Biochemist: A tyrosine on one of the target's strands stands out at this site, with a valine just beyond it. The protein is bacterial, annotated as a twin-arginine translocation pathway signal.

The target sequence is MGGVSAALISAVKPAVAAVAPVTDRTLHLYHRQTGEFFKQTYFEDGFYRVDALDEVNWLLRDWRADKTKPIDPSLLDILYNIANKTDASKPFEILSGYRTPATNASLREHGVPTASHSYHMVGQAVDITLPGVSLRNMRKAALAIGQGGVGYYPRSGFIHVDTGDVRQWNGR

The starting design, a 63-residue minibinder, is MKKKKFKRIPALPPNASEELRKAFFELVDIFFDYYGSGKGASEEDVEKAQEEFEKLLKEEKKK

Here is the predicted structure of the unmutated complex.
């Protein structure tokens, strides 16, 4: 039981004196291509929940190849912070998560704006939109969070976020 | 059906050093090789990766 209230922390773990509660983190995700949905607390009592992360690994898999890759748990924290900063009331829509090298190369050959050494290929990036929040406001929130790269693709209708170096760019 | 022993991954602190981040990513990779159907990491592989991460985390907190 998380120690978020006086009643909840009265019988807590060792070191019970006035420890600030660690906020549990929940995400709501919908994958546009597969129709799959995730709605769970993924971070609880100061730890990432492996069972929730496993479901995220599946949701963000390369859906073209049905291949999974461990997703950087820090990427989820970026999404959580964006949802809070934008007061999002609906799930993120995922357009792309993990990409196998073959999928990434194929997308590049068909004109999709992706790098040959994309953070998507290492489970550290996601392309998203958020219904009810403009792409410009999503970008502003992601930049203010400052925990990775932010790509703005207004014609394509999404932003890219990753856990790499803090940087930004505009695509198509 | 095999029961999963390792259910929680420790948080990476803010502003973690490059060394600690590398150990964290190695732990995550090995954890899911053990947990999922990947390369089939052993319990010993996970334990060693956890010990290395915890050692580096402890050293980082002393700074």
């Amino acid at each position: 039981m998380g120690g978020v209230s006086a009643a909840l922390i009265s019988a807590v773990k060792p070191a019970v004196a006035a420890v600030a509660p660690v906020t549990d983190r929940t995400l709501h995700l919908y994958h546009r291509q597969t129709g799959e949905f995730f709605k769970q607390t993924y971070f609880e009592d100061g730890f990432y929940r492996v069972d929730a992360l496993d479901e995220v690994n599946w949701l963000l898999r390369d859906w073209r190849a049905d291949k999974t890759k461990p997703i950087d748990p820090s990427l989820l924290d970026i999404l959580y912070n964006i949802a809070n900063k934008t007061d999002a009331s609906k799930p993120f829509e995922i357009l792309s998560g993990y990409r196998t090298p073959a999928t990434n190369a194929s997308l590049r050959e068909h004109g999709v704006p992706t790098a040959s050494h994309s953070y998507h290929m290492v489970g550290q990036a996601v392309d998203i939109t958020l219904p009810g929040v403009s792409l410009r406001n999503m970008r502003k929130a992601a930049l203010a969070i400052g925990q990775g790269g932010v790509g703005y693709y207004p014609r394509s209708g999404f932003i890219h976020v990753d856990t790499g170096d803090v940087r930004q760019w505009n695509g198509r | 059906m095999k029961k999963k022993k390792f259910k929680r991954i420790p948080a990476l602190p803010p502003n973690a050093s490059e060394e600690l981040r590398k150990a964290f990513f190695e732990l995550v990779d090995i954890f899911f090789d053990y947990y999922g159907s990947g390369k089939g990491a052993s319990e010993e592989d996970v334990e060693k990766a956890q010990e290395e991460f915890e050692k580096l985390l402890k050293e980082e907190k002393k700074k």

How do they meet?

Structural biologist: All structures and binding outcomes here are predictions, with no measured affinities behind them. The tyrosine is the target's Y48. The binder's I9, on a short strand, forms a backbone hydrogen bond with it, while R8 and P10 rest on the target's F47. The binder's first helix lays F24, F25, V28, F31, F32 and Y35 across a patch that includes the target's V50, D54 and P73.

Biochemist: What does F to W at position 25 do to that design?

Structural biologist: Predicted affinity falls. The binder's F25 lies against the target's D72, and with tryptophan no reliable complex emerges. The larger ring may not fit there.

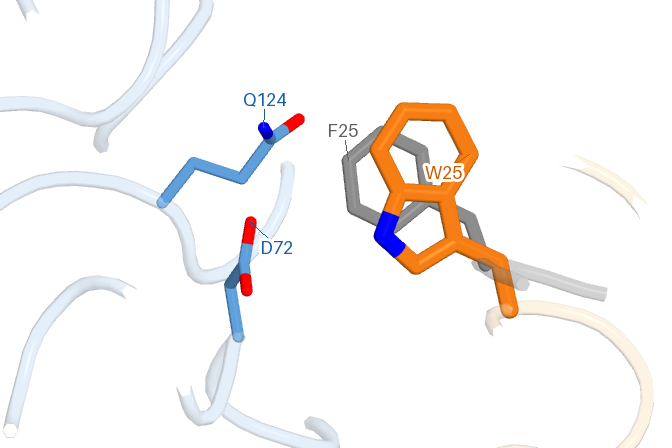
F to W at position 25, near the target's D72 and Q124, with the old side chain gray, the new one orange and target residues blue. Throughout, dashed lines are the polar contacts of just the one model drawn; a bond that most other predictions lack is treated as absent in the text.

Biochemist: And F to L at position 31?

Structural biologist: That variant is predicted to bind more tightly and becomes the current lead. Both side chains reach from the helix to the target's V50, so a flexible aliphatic group may suit that small hydrophobic partner better than a ring.

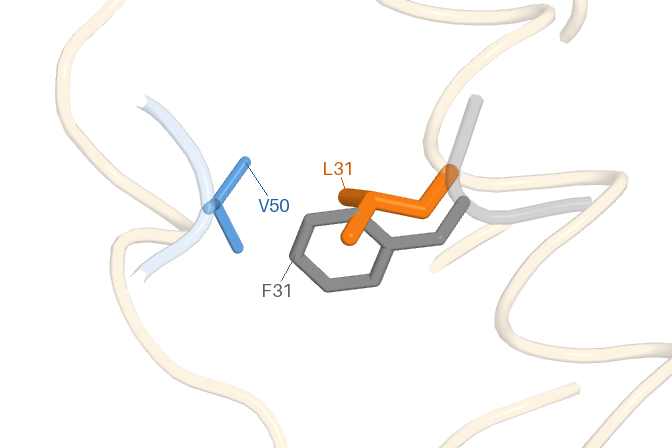
F to L at position 31, beside the target's V50.

Biochemist: Suppose we combine M to Y at position 1, R to M at 8 and I to W at 9?

Structural biologist: Predicted affinity falls sharply. In the current lead, M1 has no lasting contact, R8 leans on the target's F47, and I9 nestles against the target's Y48 and V50. The variant has no dependable pose, and this comparison cannot apportion the blame.

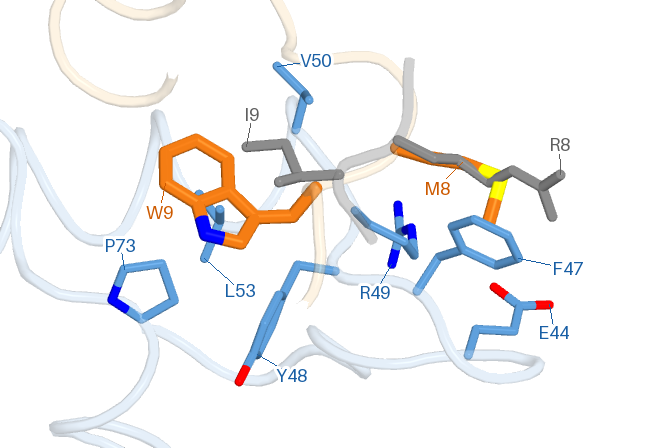
I to W at 9 and R to M at 8, overlaid on the earlier pose near the target's F47, Y48 and V50.

Biochemist: What about K to L at position 7?

Structural biologist: It is predicted to bind more weakly. The binder's K7, in a loop, hydrogen-bonds to the target's V50 backbone to backbone. Leucine could do that too, so the contacts don't explain why the docking becomes uncertain.

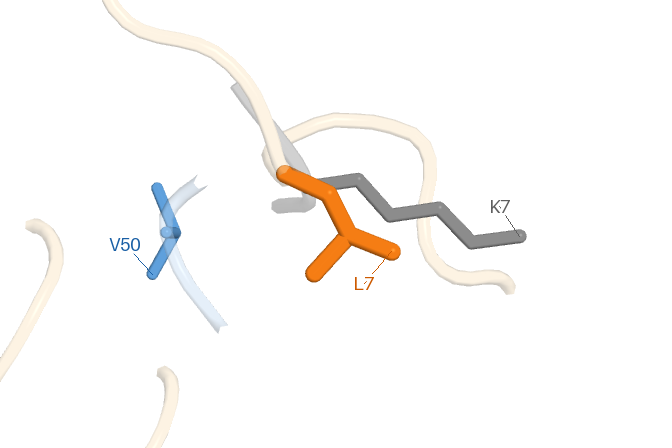
K to L at position 7, by the target's V50.

Biochemist: How does F to L at position 32 fare?

Structural biologist: Predicted affinity drops steeply. The F32 ring spans the target's V50, L53, D54 and P70. Leucine gives no convincing pose, probably because it cannot cover so broad a surface.

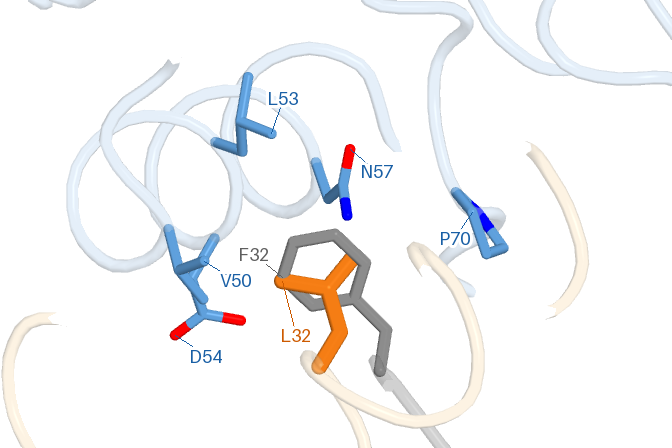
F to L at position 32, among the target's V50, L53, D54 and P70.

Biochemist: And R to N at position 21?

Structural biologist: Much weaker binding is predicted. R21 extends from the binder's helix to form a salt bridge with the target's D72. Asparagine lacks both the reach and the charge, which may be why no clear pose remains.

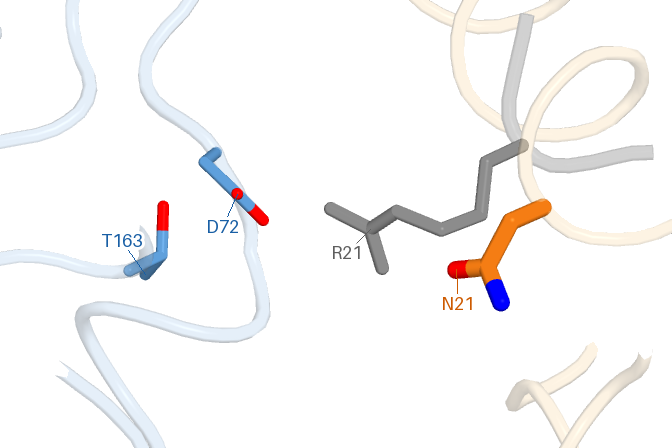
R to N at position 21, near the target's D72 and T163.

Biochemist: What follows from F to A at position 24?

Structural biologist: A large fall in predicted affinity. The binder's F24 touches the target's Y48 and P73, both good partners for an aromatic ring. A methyl group presumably leaves a gap, and the binder can no longer be placed reliably.

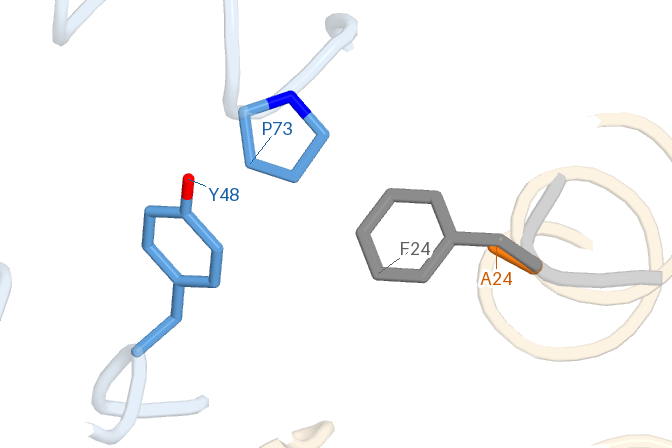
F to A at position 24, overlaid on the earlier pose by the target's Y48 and P73.

Biochemist: Does M to H at position 1 matter?

Structural biologist: Predicted affinity is essentially unchanged, so the current lead stays. Neither residue at this end of the binder holds a contact with the target.

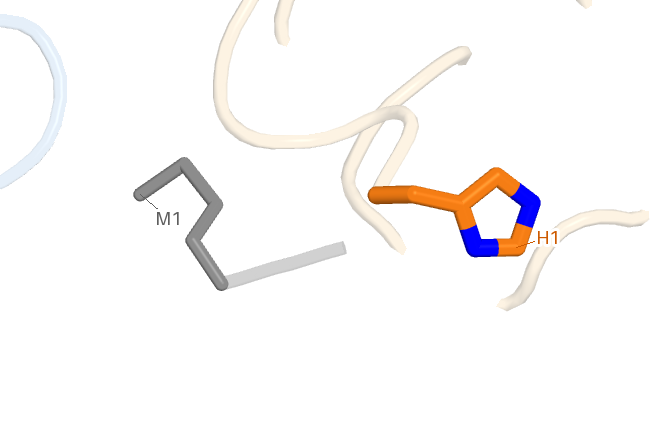
M to H at position 1, with the old binder overlaid on the new pose and no target residue close by.

Biochemist: What about I to Q at position 9?

Structural biologist: The variant is predicted to bind far more weakly and has no trustworthy pose. Glutamine puts a polar amide where isoleucine meets the target's Y48 and V50, likely a poor match for those greasy surfaces.

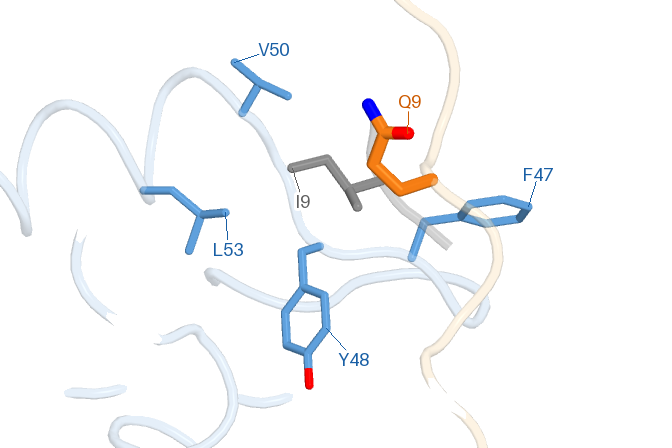
I to Q at position 9, overlaid on the earlier pose near the target's Y48, V50 and L53.

Biochemist: Now take E to K at position 18, L to M at 31 and Q to L at 50.

Structural biologist: Predicted affinity rises greatly, and all three changes carry into the current lead. M31 meets the target's V50 as leucine does, and the binder's Y35 picks up contact with the target's D54. Binder positions 18 and 50, on the first and second helices, stay clear of the target before and after. Methionine's pliability might help, as might altered charge or helix stability, but no single change can take the credit.

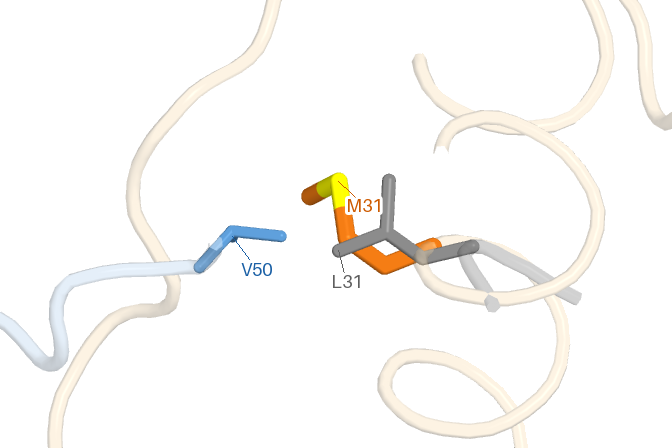
L to M at position 31, against the target's V50.

Biochemist: And I to W at position 9 by itself?

Structural biologist: Predicted affinity falls a long way, with no settled pose. Tryptophan seems too bulky for isoleucine's place against the target's Y48 and V50. This change alone could therefore account for the earlier variant containing it.

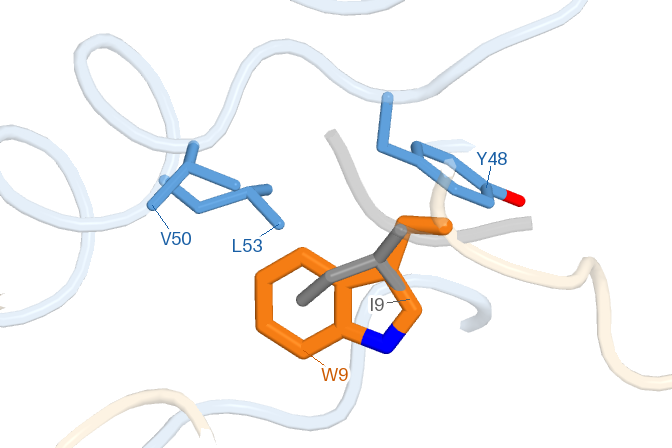
I to W at position 9, beside the target's Y48, V50 and L53.

Biochemist: How about A to H at position 11?

Structural biologist: It is predicted to bind much more weakly. A11, in the loop after the binder's strand, touches the target's F43, and histidine adds the target's Y48. Elsewhere, the binder's F32 reaches the target's N57 and the binder's S37 hydrogen-bonds to the target's D54, but Y35 loses the target's V50 and D54. The larger residue may nudge the binder into a poorer fit despite the new contacts.

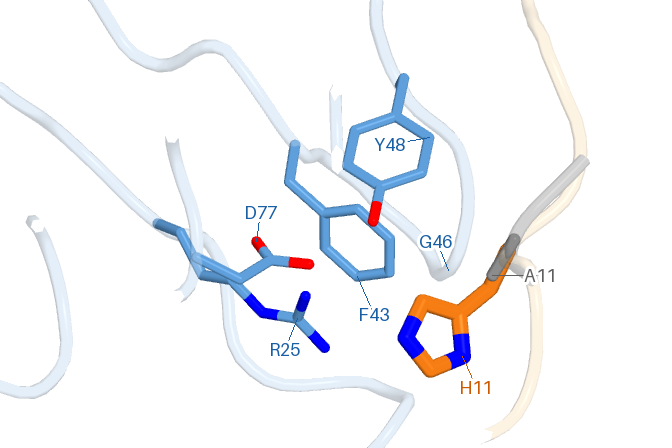
A to H at position 11, near the target's F43, G46 and Y48.

Biochemist: What does R to T at position 21 give?

Structural biologist: Again, a steep fall in predicted affinity. In the current lead, R21 only grazes the target's T163; threonine makes no lasting contact, and the binder shifts. Taken with asparagine, this suggests length or positive charge matters, though arginine's partner varies between models.

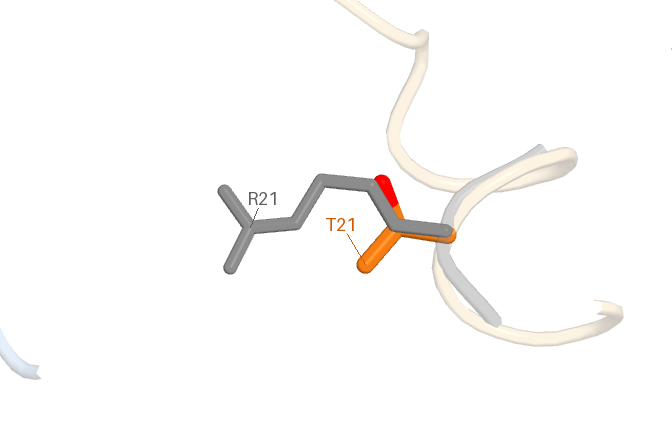
R to T at position 21, with the old binder overlaid on the new pose and no target residue close by.

Biochemist: And P to D at position 10?

Structural biologist: Far weaker binding is predicted, without a reliable pose. The binder's P10 rests on the ring of the target's F47. Aspartate probably offers that ring an unwelcome charge while giving up proline's rigidity.

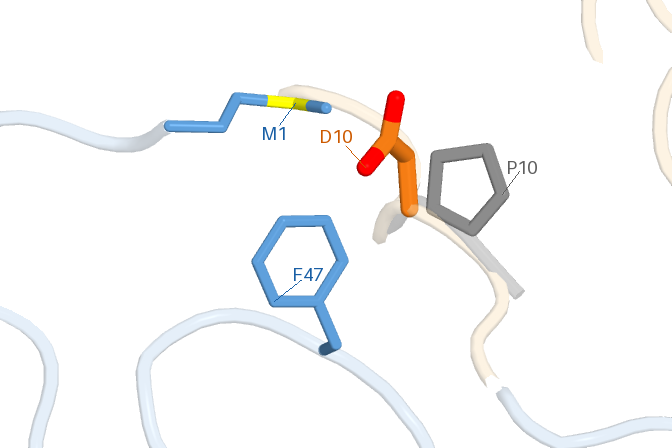
P to D at position 10, near the target's F47 and M1.

Biochemist: What if A to H at position 11 comes with F to L at 24 and F to Y at 32?

Structural biologist: Predicted affinity plunges. The original residues cover the target's F43, its Y48 and P73, and its patch around L53, respectively, whereas the variant has no credible pose. Histidine is already costly alone, so the other two changes cannot be judged separately.

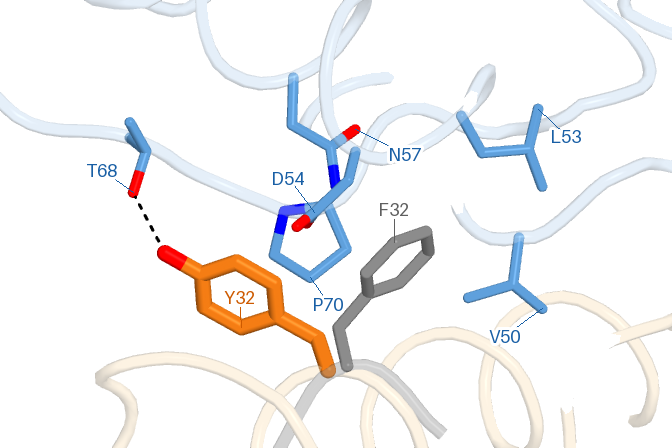
F to Y at position 32, among the target's V50, L53, D54 and P70.

Biochemist: Consider I to V at position 9, L to M at 12 and D to G at 29.

Structural biologist: That variant is predicted to bind far more weakly. V9 keeps the backbone bond and packing with the target's Y48 but loses the target's V50. L12 brushes the target's Y48 and S74, M12 only S74, and G29 gives up a faint touch on the target's P70. The binder's F32, S37 and Y35 trade contacts just as with histidine alone at 11. Glycine may also loosen the helix, but the causes can't be separated.

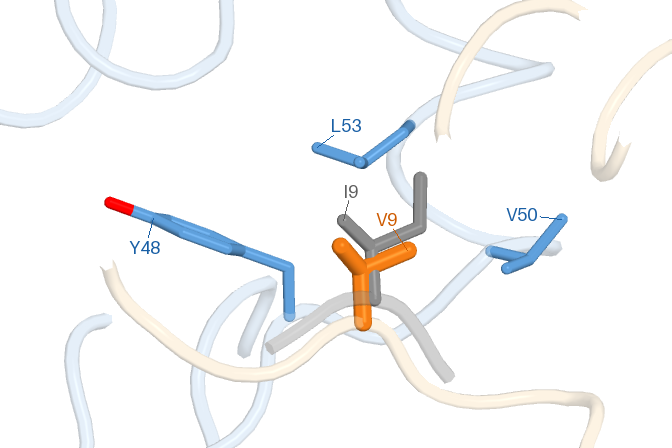
I to V at position 9, by the target's Y48, V50 and L53.

Biochemist: What about K to D at position 3?

Structural biologist: Predicted affinity rises, making this the current lead. Neither residue contacts the target steadily, so the interface offers no explanation. Reducing the positive charge of the binder's lysine-rich tail might contribute.

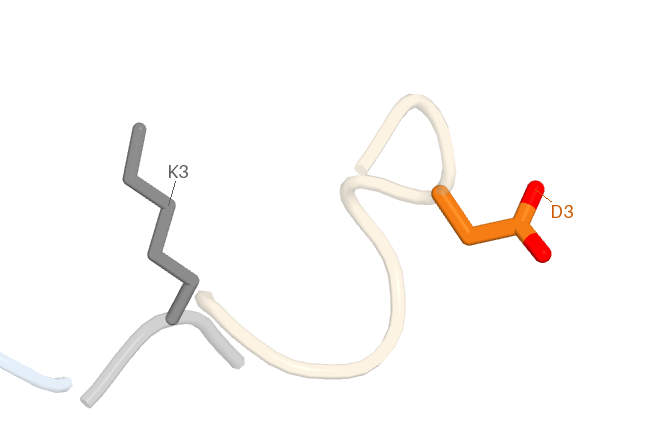
K to D at position 3, with the old binder overlaid on the new pose and no target residue close by.

Biochemist: And I to M at position 9?

Structural biologist: Predicted affinity holds about level, and isoleucine stays. M9 keeps the backbone bond and packing with the target's Y48 but loses the target's V50, so that contact seems dispensable here. The binder's A11 gains the target's Y48, while Y35 leaves the target's D51. A flexible, medium-sized hydrophobe apparently fits.

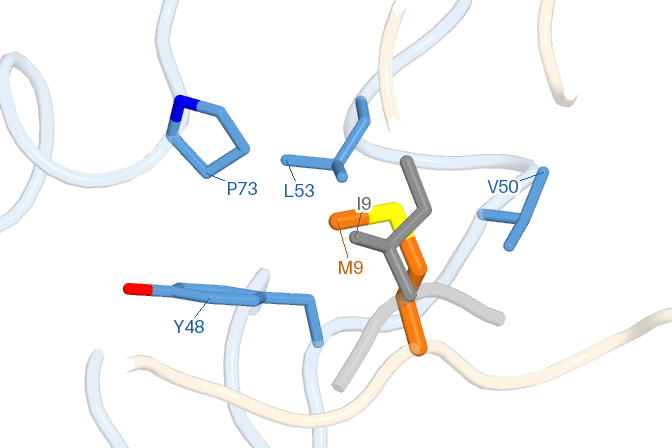
I to M at position 9, near the target's Y48, V50, L53 and P73.

Biochemist: Which design comes out best overall?

Structural biologist: The one carrying D3, K18, M31 and L50. It has a confidently modelled interface and is predicted to bind far more tightly than the starting design.

Its sequence is MKDKKFKRIPALPPNASKELRKAFFELVDIMFDYYGSGKGASEEDVEKALEEFEKLLKEEKKK

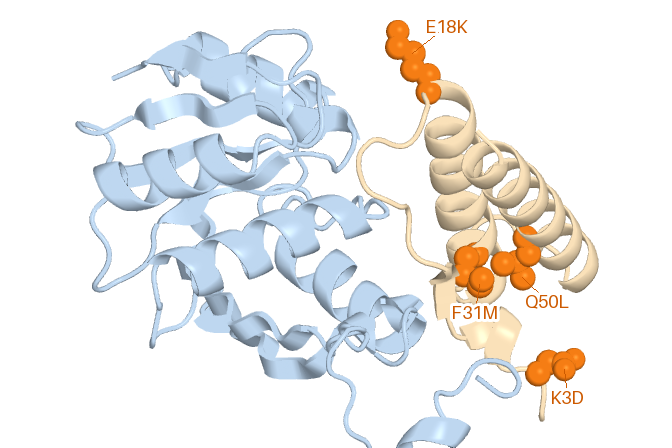
The final complex, with the target pale blue, the binder pale orange and side chains that differ from the start as orange spheres.

Biochemist: So what does this target want from a binder?

Structural biologist: The predictions favor backbone pairing from binder positions 7 and 9 to the target's V50 and Y48, with lysine at 7, isoleucine or methionine at 9, proline at 10 against the target's F47, and a small residue at 11. On the helix, they favor phenylalanine at 24, 25 and 32, an aliphatic side chain at 31, and arginine at 21, which in the final model hydrogen-bonds to the backbone of the target's T163. The binder's V28 and Y35 complete that face, though neither is varied.

The predictions argue against tryptophan at 9 or 25, glutamine at 9, aspartate at 10, histidine at 11, and smaller side chains at 21, 24 or 32. Positions away from the interface deserve attention too, since a change there can raise predicted affinity.